These notes follow a nanobody as its sequence was mutated, one variant after another, against the nitrile hydratase beta subunit domain-containing protein from Pseudomonadota. Nothing described here was made or tested in a laboratory: the structures and the binding outcomes alike are computed.

The target sequence: MTAFAPGDNVLVRDDWPETGGAVHIRTPHYVRGMQGEIRAYLGRFPNPEDLAFARPAPELELYHVAFPLQAIWPEGRGDDEILIEIYETWLARP

The starting nanobody: QVQLVESGGGLVQAGGSLRLSCAVSGRGFIVVEMGWFRQAPGKEREFVATIIRGTGRTLYADSVKGRFTISRDTAKNMVFLQMNSLKIEDTALYYCAVLVLVRRGSGYYPDEEAYWGQGTQVTVSS

This is the structural model for those sequences.
């Protein structure tokens, strides 16, 4: 079964491995540390953090996660959302 | 649609300072992160600094920490790079880059690629 289901609240890891050298991270900086909601399970794909360096890449679950637009852009409309693809390893239960 | 205009590059002696500017213009997008990258001849483009538009949180490459400061003006949609204590190895073509969200249907989505300026040359001489 999948780690998360649509409607689940999740927290994006507030982690910054980019400061420690060459890494390839797909999780956007601007949502780290934020709470979002799972909107869809997108499937399993090889971990891009490993693929970028030709390492064995375990498959990870990928999700569409929704965040309030105002969490990133306070001038936005109150009901607008942003949708970001985030791998399971960057998501936790709040 | 996203237009980036860099300025402030030039020739400077080692130990000197320069301030780079980048103006972001256009319609139909929201800027969420702004940054600077550089590319010296014969080398890969490397990350220099980035700033999250909404929170102002910054990230720097180790090679520039303590010497370079990134900042932004959200009202004017501008990003700046203050470069102090310049070294010969800082010589490069410096690029402004932005990440944006675009509206698609009922939501905002990241545009898949960053948008880049044409670059401004910084040359540090001894």
């Amino acid at each position: 079964m999948t780690a998360f289901a649509p409607g689940d609240n999740v927290l994006v890891r507030d982690d910054w491995p980019e400061t420690g050298g060459a890494v390839h991270i797909r999780t956007p900086h601007y949502v780290r540390g934020m709470q979002g909601e799972i909107r869809a399970y997108l499937g399993r794909f090889p971990n891009p953090e490993d693929l970028a360096f030709a390492r064995p890449a375990p498959e990870l679950e990928l999700y569409h996660v929704a965040f309030p637009l105002q969490a990133i852009w306070p001038e936005g409309r109150g009901d607008d959302e942003i949708l970001i693809e985030i791998y399971e390893t960057w998501l936790a239960r709040p | 649609q996203v237009q980036l205009v860099e300025s402030g590059g030039g020739l400077v002696q080692a130990g000197g300072s320069l301030r780079l500017s980048c103006a972001v213009s256009g319609r139909g997008f929201i800027v969420v992160e702004m940054g600077w990258f550089r590319q010296a001849p014969g080398k890969e483009r490397e990350f220099v600094a980035t700033i999250i538009r909404g929170t102002g949180r910054t990230l720097y490459a180790d090679s520039v920490k303590g010497r370079f400061t990134i900042s932004r003006d959200t009202a004017k949609n501008m990003v700046f790079l203050q470069m102090n204590s310049l070294k010969i190895e800082d010589t490069a073509l410096y690029y402004c880059a932005v990440l944006v969200l675009v509206r698609r249907g009922s939501g905002y989505y990241p545009d898949e690629e960053a948008y880049w300026g044409q670059g401004t040359q910084v040359t540090v001489s001894s």

Residues are numbered sequentially along each chain, so antibody numbering schemes do not apply. In the starting model, all three binding loops of the nanobody touched the target. From CDR1, Ile30 sat against the target's Leu69 and Trp73, Val32 against Tyr30 and Ile72, and Glu33 hydrogen-bonded to His29. From CDR2, Ile52 and Leu59 covered a patch around Trp16, while Arg53 and Arg57 formed salt bridges with Glu75 and Asp14. From CDR3, Leu101 and Tyr108 lay over Ile82, Arg103 paired with Asp80, and the backbone of Tyr108 hydrogen-bonded to the backbones of Glu81 and Leu83, on a target strand. The site was therefore a greasy, aromatic surface with acidic residues around it.

Each variant below was built on the running best, meaning the best design up to that point, and compared with it.

The first variant combined Val32Pro, Arg53Met, Leu101Lys and Tyr108Arg. Together they were predicted to be strongly damaging, and the running best stayed as it was. The old residues had touched Tyr30, Ile72, Trp73 and Ile82; the new ones could not be placed reliably against the target at all. A likely reason is that two positive charges had replaced greasy or aromatic side chains in CDR3, though the four mutations cannot be separated.

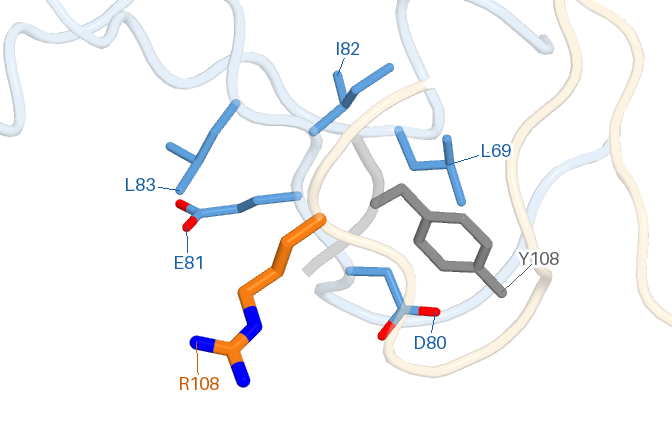
Close-up of Tyr108Arg, with the old side chain in gray, the new one in orange and the target's Leu69, Asp80, Glu81, Ile82 and Leu83 in blue. Dashes in these pictures mark polar contacts in a single prediction; the discussion ignores those that don't recur across predictions.

Next came a single CDR3 mutation, Gly107Thr. It was predicted to improve binding, and Thr107 was carried forward. The contacts explain little of this. Residue 107 only grazed the target's Glu81 and Leu83 before and after. The neighboring Ser106 gained a backbone hydrogen bond with Glu81, but Arg103 lost its salt bridge with Asp80.

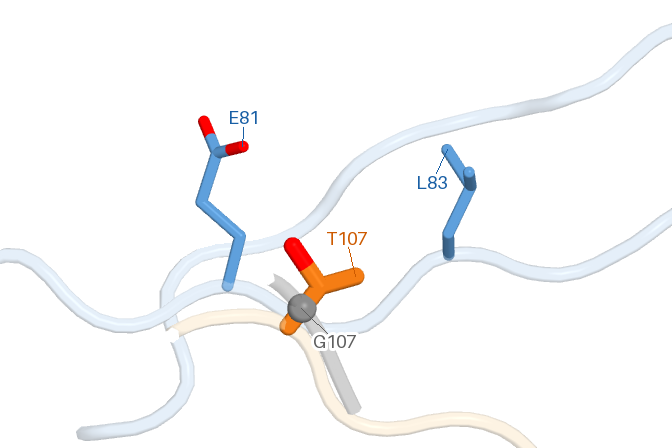
Close-up of Gly107Thr beside the target's Glu81 and Leu83.

Val32Met then tested a longer side chain in CDR1. Predicted affinity decreased, so Val32 was kept. Methionine still reached the target's Tyr30 and Ile72, and Leu59 even picked up contact with Trp16. The contact list does not show the cost; perhaps the longer side chain fitted this spot less comfortably.

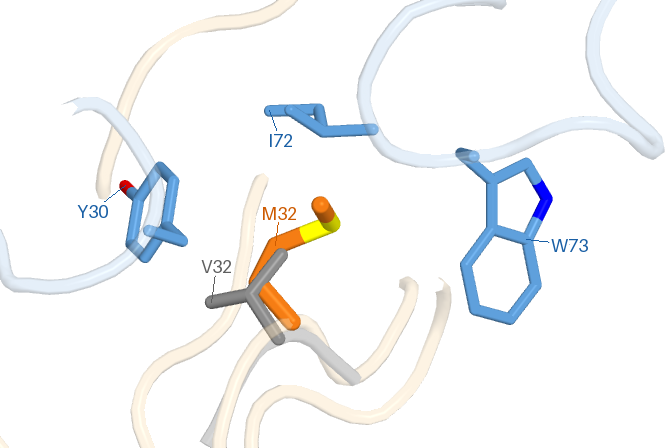
Close-up of Val32Met near the target's Tyr30, Ile72 and Trp73.

At the same position, Val32Leu was tried alone. This variant came out far behind in the prediction, and Val32 again remained. Leucine touched the same two target residues, but elsewhere Ile52 lost Trp16 and Leu101 lost Tyr30. The extra bulk may have disturbed the neighboring contacts, even though the backbone of Asp62 gained a hydrogen bond with Thr19.

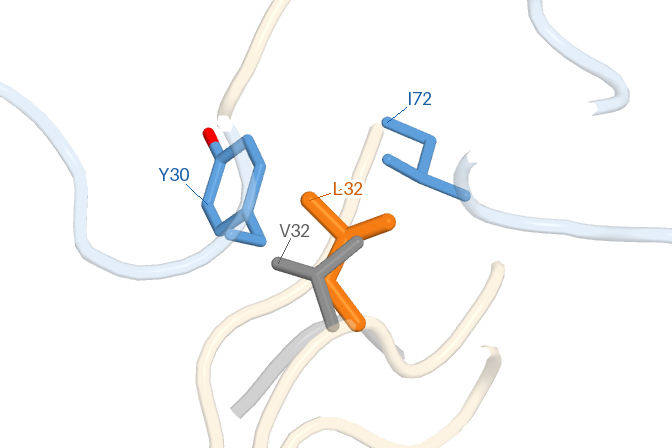
Close-up of Val32Leu near the target's Tyr30 and Ile72.

The next mutation, Leu59Tyr, lay at the far end of CDR2. It was predicted to be tolerated, with binding about the same, and the running best kept Leu59. The leucine had rested on the target's Thr19, whereas the tyrosine turned to Trp16. An aromatic ring beside a tryptophan is a reasonable exchange, which may be why little changed.

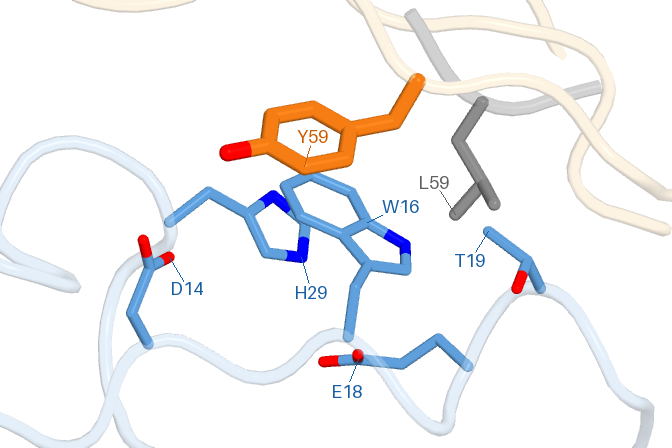
Close-up of Leu59Tyr among the target's Asp14, Trp16, Glu18, Thr19 and His29.

In CDR3, Leu101Phe replaced one greasy side chain with a larger one. It was predicted to impair binding and was not kept. Phenylalanine held on to the target's Tyr30 and Ile82 and added Ile84, so more contact did not mean a better prediction. The ring may simply have been too large for the space.

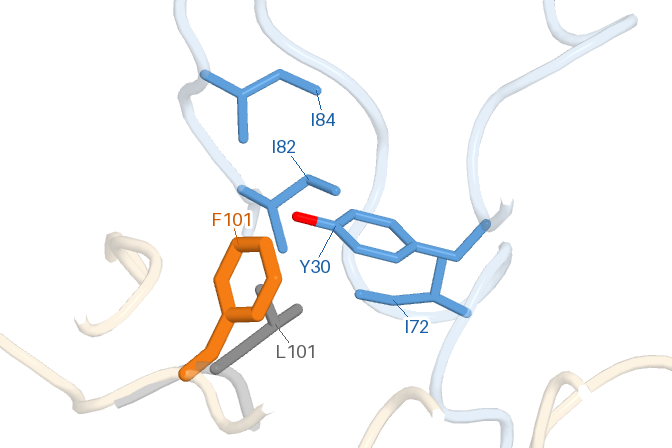
Close-up of Leu101Phe near the target's Tyr30, Ile72, Ile82 and Ile84.

Ile52Val, Arg104Tyr and Tyr108Trp were then made together. The trio was predicted to be advantageous, and all three mutations joined the running best. Val52 kept His29 and Tyr30 but gave up Trp16, which Leu59 took over. Residue 104 had no steady target contact either way. Trp108 kept everything Tyr108 had touched and added a hydrogen bond to Asp80. That bond is a plausible source of the gain, but no variant isolated it.

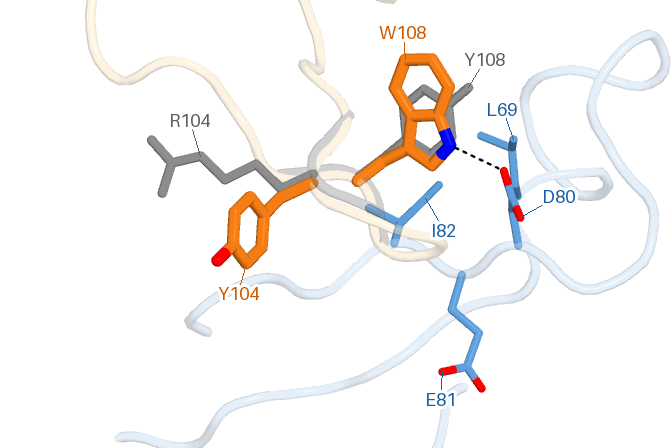
Close-up of Tyr108Trp and Arg104Tyr near the target's Leu69, Asp80, Glu81 and Ile82.

A four-part variant followed: Arg57Tyr, Leu59Phe, Leu101Ser and Ser106Phe. Predicted affinity decreased sharply, and none of the four was retained. Tyr57 still covered Trp16, and Phe106 gained Arg77 while its backbone stayed bonded to Glu81. Phe59, however, lost Trp16, and Ser101 had only marginal contact with Tyr30 and Ile82. Serine is small and polar, a poor substitute for leucine on a greasy surface, which may account for part of the loss.

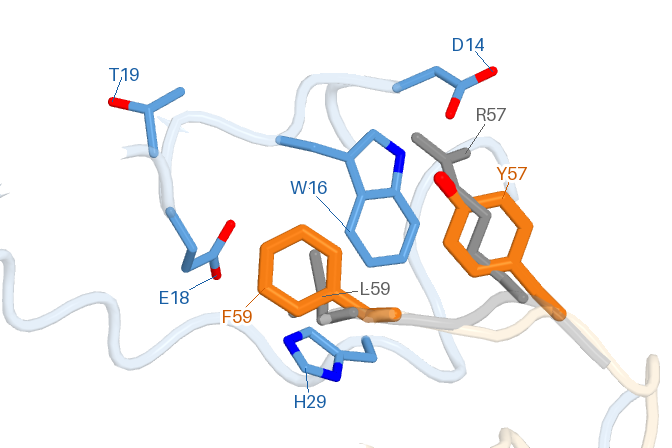
Close-up of Leu59Phe and Arg57Tyr among the target's Asp14, Trp16, Glu18, Thr19 and His29.

Val31Ile, Val32Ile, Thr107Ser and Trp108Tyr formed the next set. It was predicted to be strongly damaging, so the running best did not change. Ile32 gained Ile72 and Ser107 settled on Leu83, yet Tyr108 lacked the hydrogen bond to Asp80 that Trp108 had made. Val52 also lost His29, and Leu101 lost Tyr30. The missing Asp80 bond may have contributed, but four mutations share the blame.

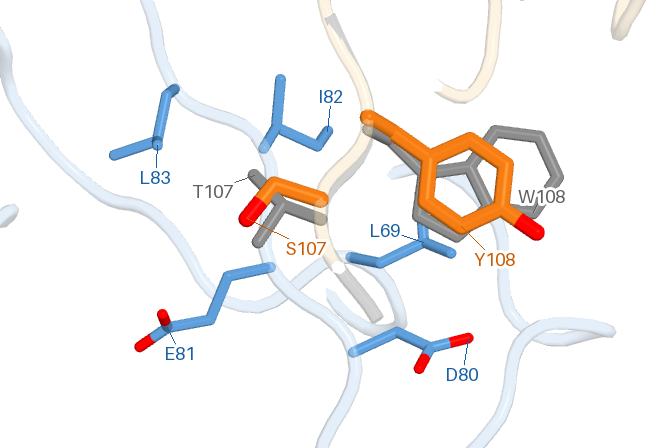
Close-up of Trp108Tyr and Thr107Ser near the target's Leu69, Asp80, Glu81, Ile82 and Leu83.

Val52Asn, Arg57Asn, Ser106Ile and Thr107Tyr were combined next. This variant came out far behind in the prediction and was set aside. Asn52 lost His29 and most of its hold on Tyr30, while Asn57 no longer touched Trp16. In CDR3, Tyr107 rested more fully on Glu81 and Leu83, and the backbone bond from residue 106 survived. The likeliest weakness was in CDR2, where a polar asparagine had replaced a greasy valine and another was too short to replace arginine.

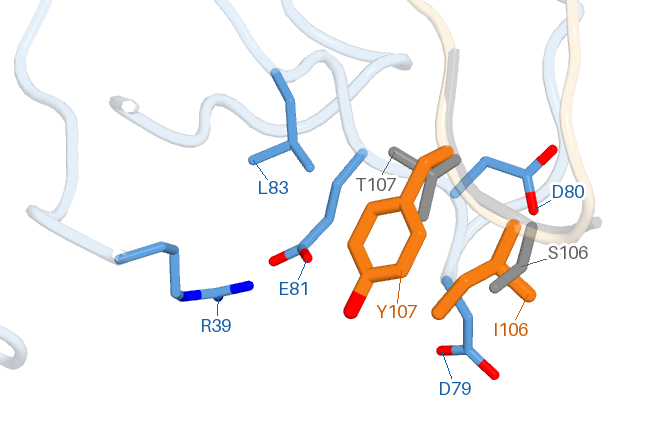
Close-up of Ser106Ile and Thr107Tyr near the target's Arg39, Asp79, Asp80, Glu81 and Leu83.

Val32Tyr, Glu33Leu and Gly54Val were tried together. They were predicted to impair binding severely, and the running best was unchanged. Tyr32 stayed on the target's Tyr30, and Val54 gained Ile72. Leu33 touched Ile25 and His29 but could not keep the hydrogen bond to His29. Losing that polar partner may have hurt, as may the loss of Trp16 by both Arg57 and Leu59.

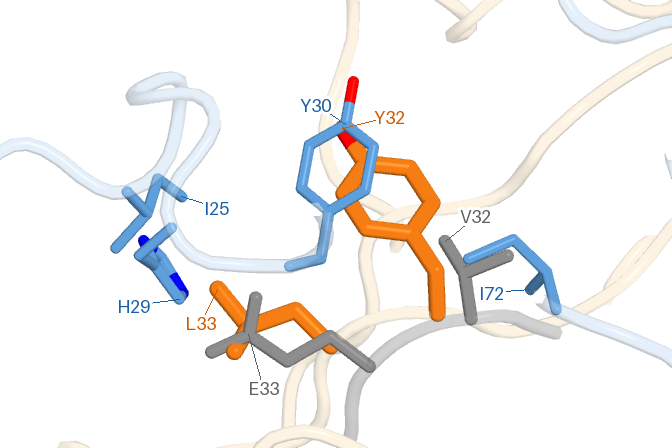
Close-up of Glu33Leu and Val32Tyr near the target's Ile25, His29, Tyr30 and Ile72.

The following variant carried Gly54Asn, Leu99Lys, Val102Thr and Asp111Ala. It came out ahead in the prediction, and all four mutations were carried forward. Only residue 54 touched the target: Gly54 had skimmed Ile72, whereas Asn54 lay against it and hydrogen-bonded to the backbone of Tyr30. This new polar contact is a sensible candidate for the gain, although the other three may have contributed in ways the contacts do not show.

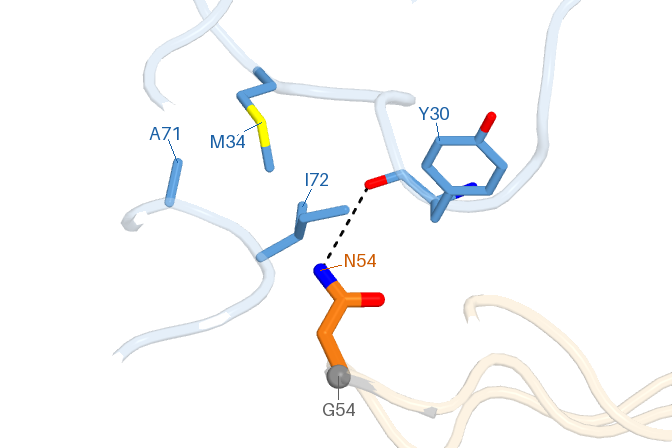
Close-up of Gly54Asn near the target's Tyr30, Met34, Ala71 and Ile72.

Leu101Thr, Ser106His and Trp108Phe then altered CDR3 at three points. Predicted affinity decreased, and the mutations were dropped. Thr101 kept Ile82 but lost Tyr30. Phe108 kept its greasy contacts but not the hydrogen bond to Asp80, although His106 made one there instead. The smaller, more polar threonine may have been part of the problem, but the contributions cannot be separated.

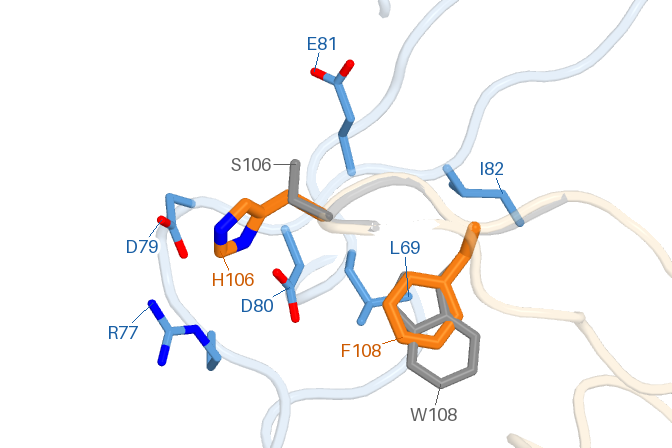
Close-up of Trp108Phe and Ser106His near the target's Leu69, Arg77, Asp79, Asp80, Glu81 and Ile82.

Val32Leu returned, now with Arg103Glu and Trp108Tyr. The combination was predicted to be strongly damaging, leaving the running best in place. Arg103 had sat uneasily near the target's Arg77, but Glu103 came close to Asp80, replacing one like-charge clash with another. Tyr108 lost its side-chain bond to Asp80, and the bond from Asn54 to Tyr30 disappeared as well. Repulsion between the acids is one plausible contributor.

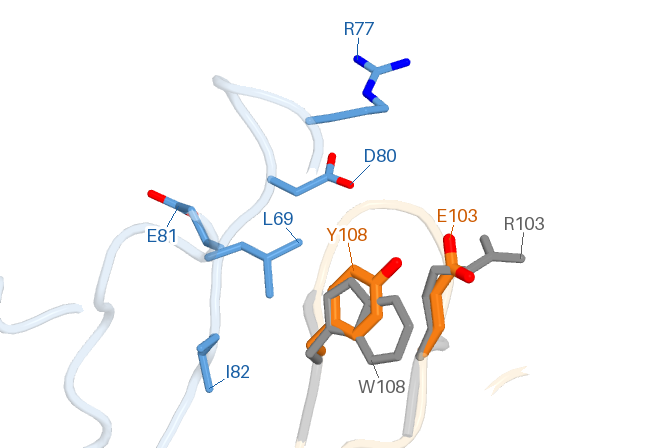
Close-up of Trp108Tyr and Arg103Glu near the target's Leu69, Arg77, Asp80, Glu81 and Ile82.

Thr58Glu was a single mutation in CDR2. It was predicted to be tolerated, with no real change in binding, and Thr58 was kept. Neither side chain had a steady target contact, which fits the flat result, although nearby Leu59 lost its touch on Glu18.

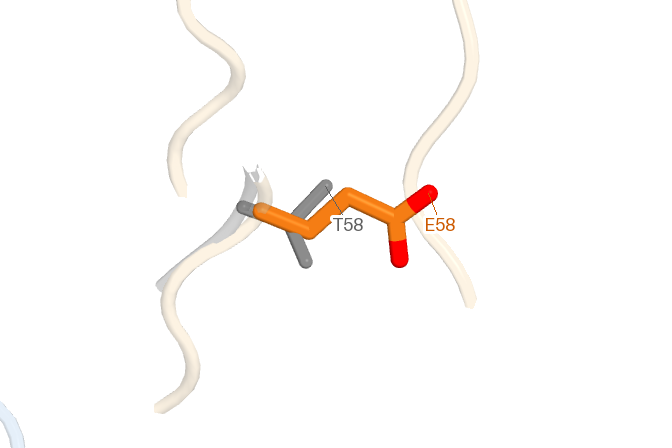
Close-up of Thr58Glu, where no target residue is close enough to be drawn.

The last variant joined Val32Ile, Arg53Tyr, Arg57Lys and Leu101Ser. It was predicted to impair binding badly, and the running best stood. None of the four new residues could be placed dependably, so their contacts cannot be compared with the old ones on Tyr30, Trp73, Trp16 and Ile82. Putting polar serine in place of leucine may have played a part.

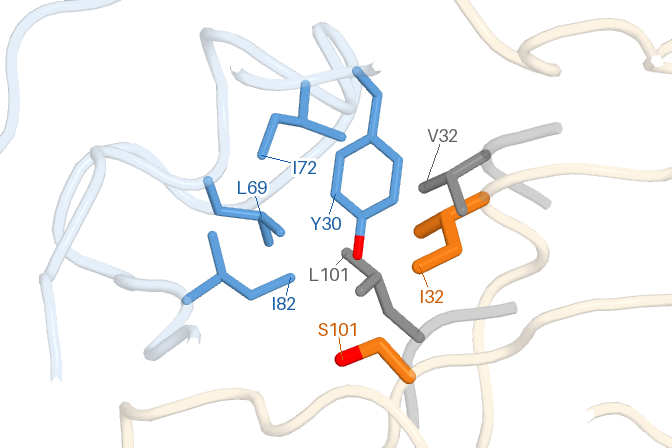
Close-up of Leu101Ser and Val32Ile near the target's Tyr30, Leu69, Ile72 and Ile82.

The final design therefore carried Ile52Val, Gly54Asn, Leu99Lys, Val102Thr, Arg104Tyr, Gly107Thr, Tyr108Trp and Asp111Ala, and its predicted binding was far better than that of the start: QVQLVESGGGLVQAGGSLRLSCAVSGRGFIVVEMGWFRQAPGKEREFVATIVRNTGRTLYADSVKGRFTISRDTAKNMVFLQMNSLKIEDTALYYCAVKVLTRYGSTWYPAEEAYWGQGTQVTVSS

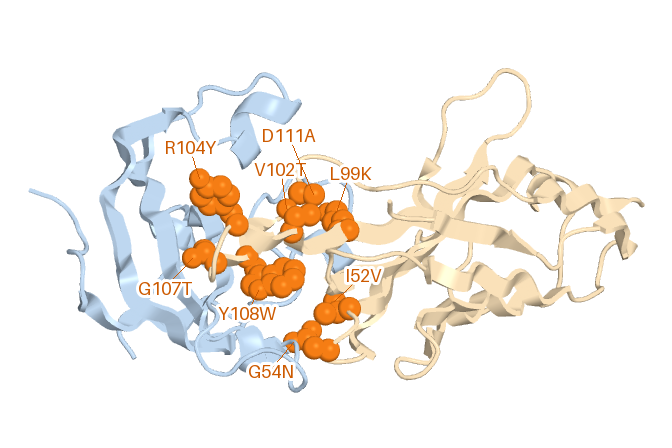
The whole final complex, with the target in pale blue, the binder in pale orange and the side chains that differ from the start as orange spheres.

What does this target want from a binder? The predictions favor a greasy, well-fitted center with a few polar contacts around it. At binder position 108, they favor a large aromatic side chain, tryptophan above all: it covers the target's Leu69 and Ile82 and can bond to Asp80. Every variant that replaced Trp108 fell behind, though always alongside other mutations. Position 32 favors compact valine; methionine and leucine each lost when tested alone. Position 101 favors leucine: phenylalanine lost alone, and the polar replacements lost in combinations.

In CDR2, position 52 suits a small greasy residue facing His29 and Tyr30, and position 54 suits asparagine, which can reach the backbone of Tyr30. Arginine at 57 appears worth keeping against Trp16, although its replacements were never tested alone. Position 59 accepts leucine or tyrosine. In CDR1, Glu33 is best kept for its bond to His29, with similar caution. At position 107, threonine beat glycine in a clean comparison, even though the contacts do not say why.

The predictions advise against polar side chains in the greasy center, extra bulk at positions 32 and 101, and, more tentatively, acidic residues near Asp80. They also warn against counting contacts alone, since some variants gained contacts and still fell behind.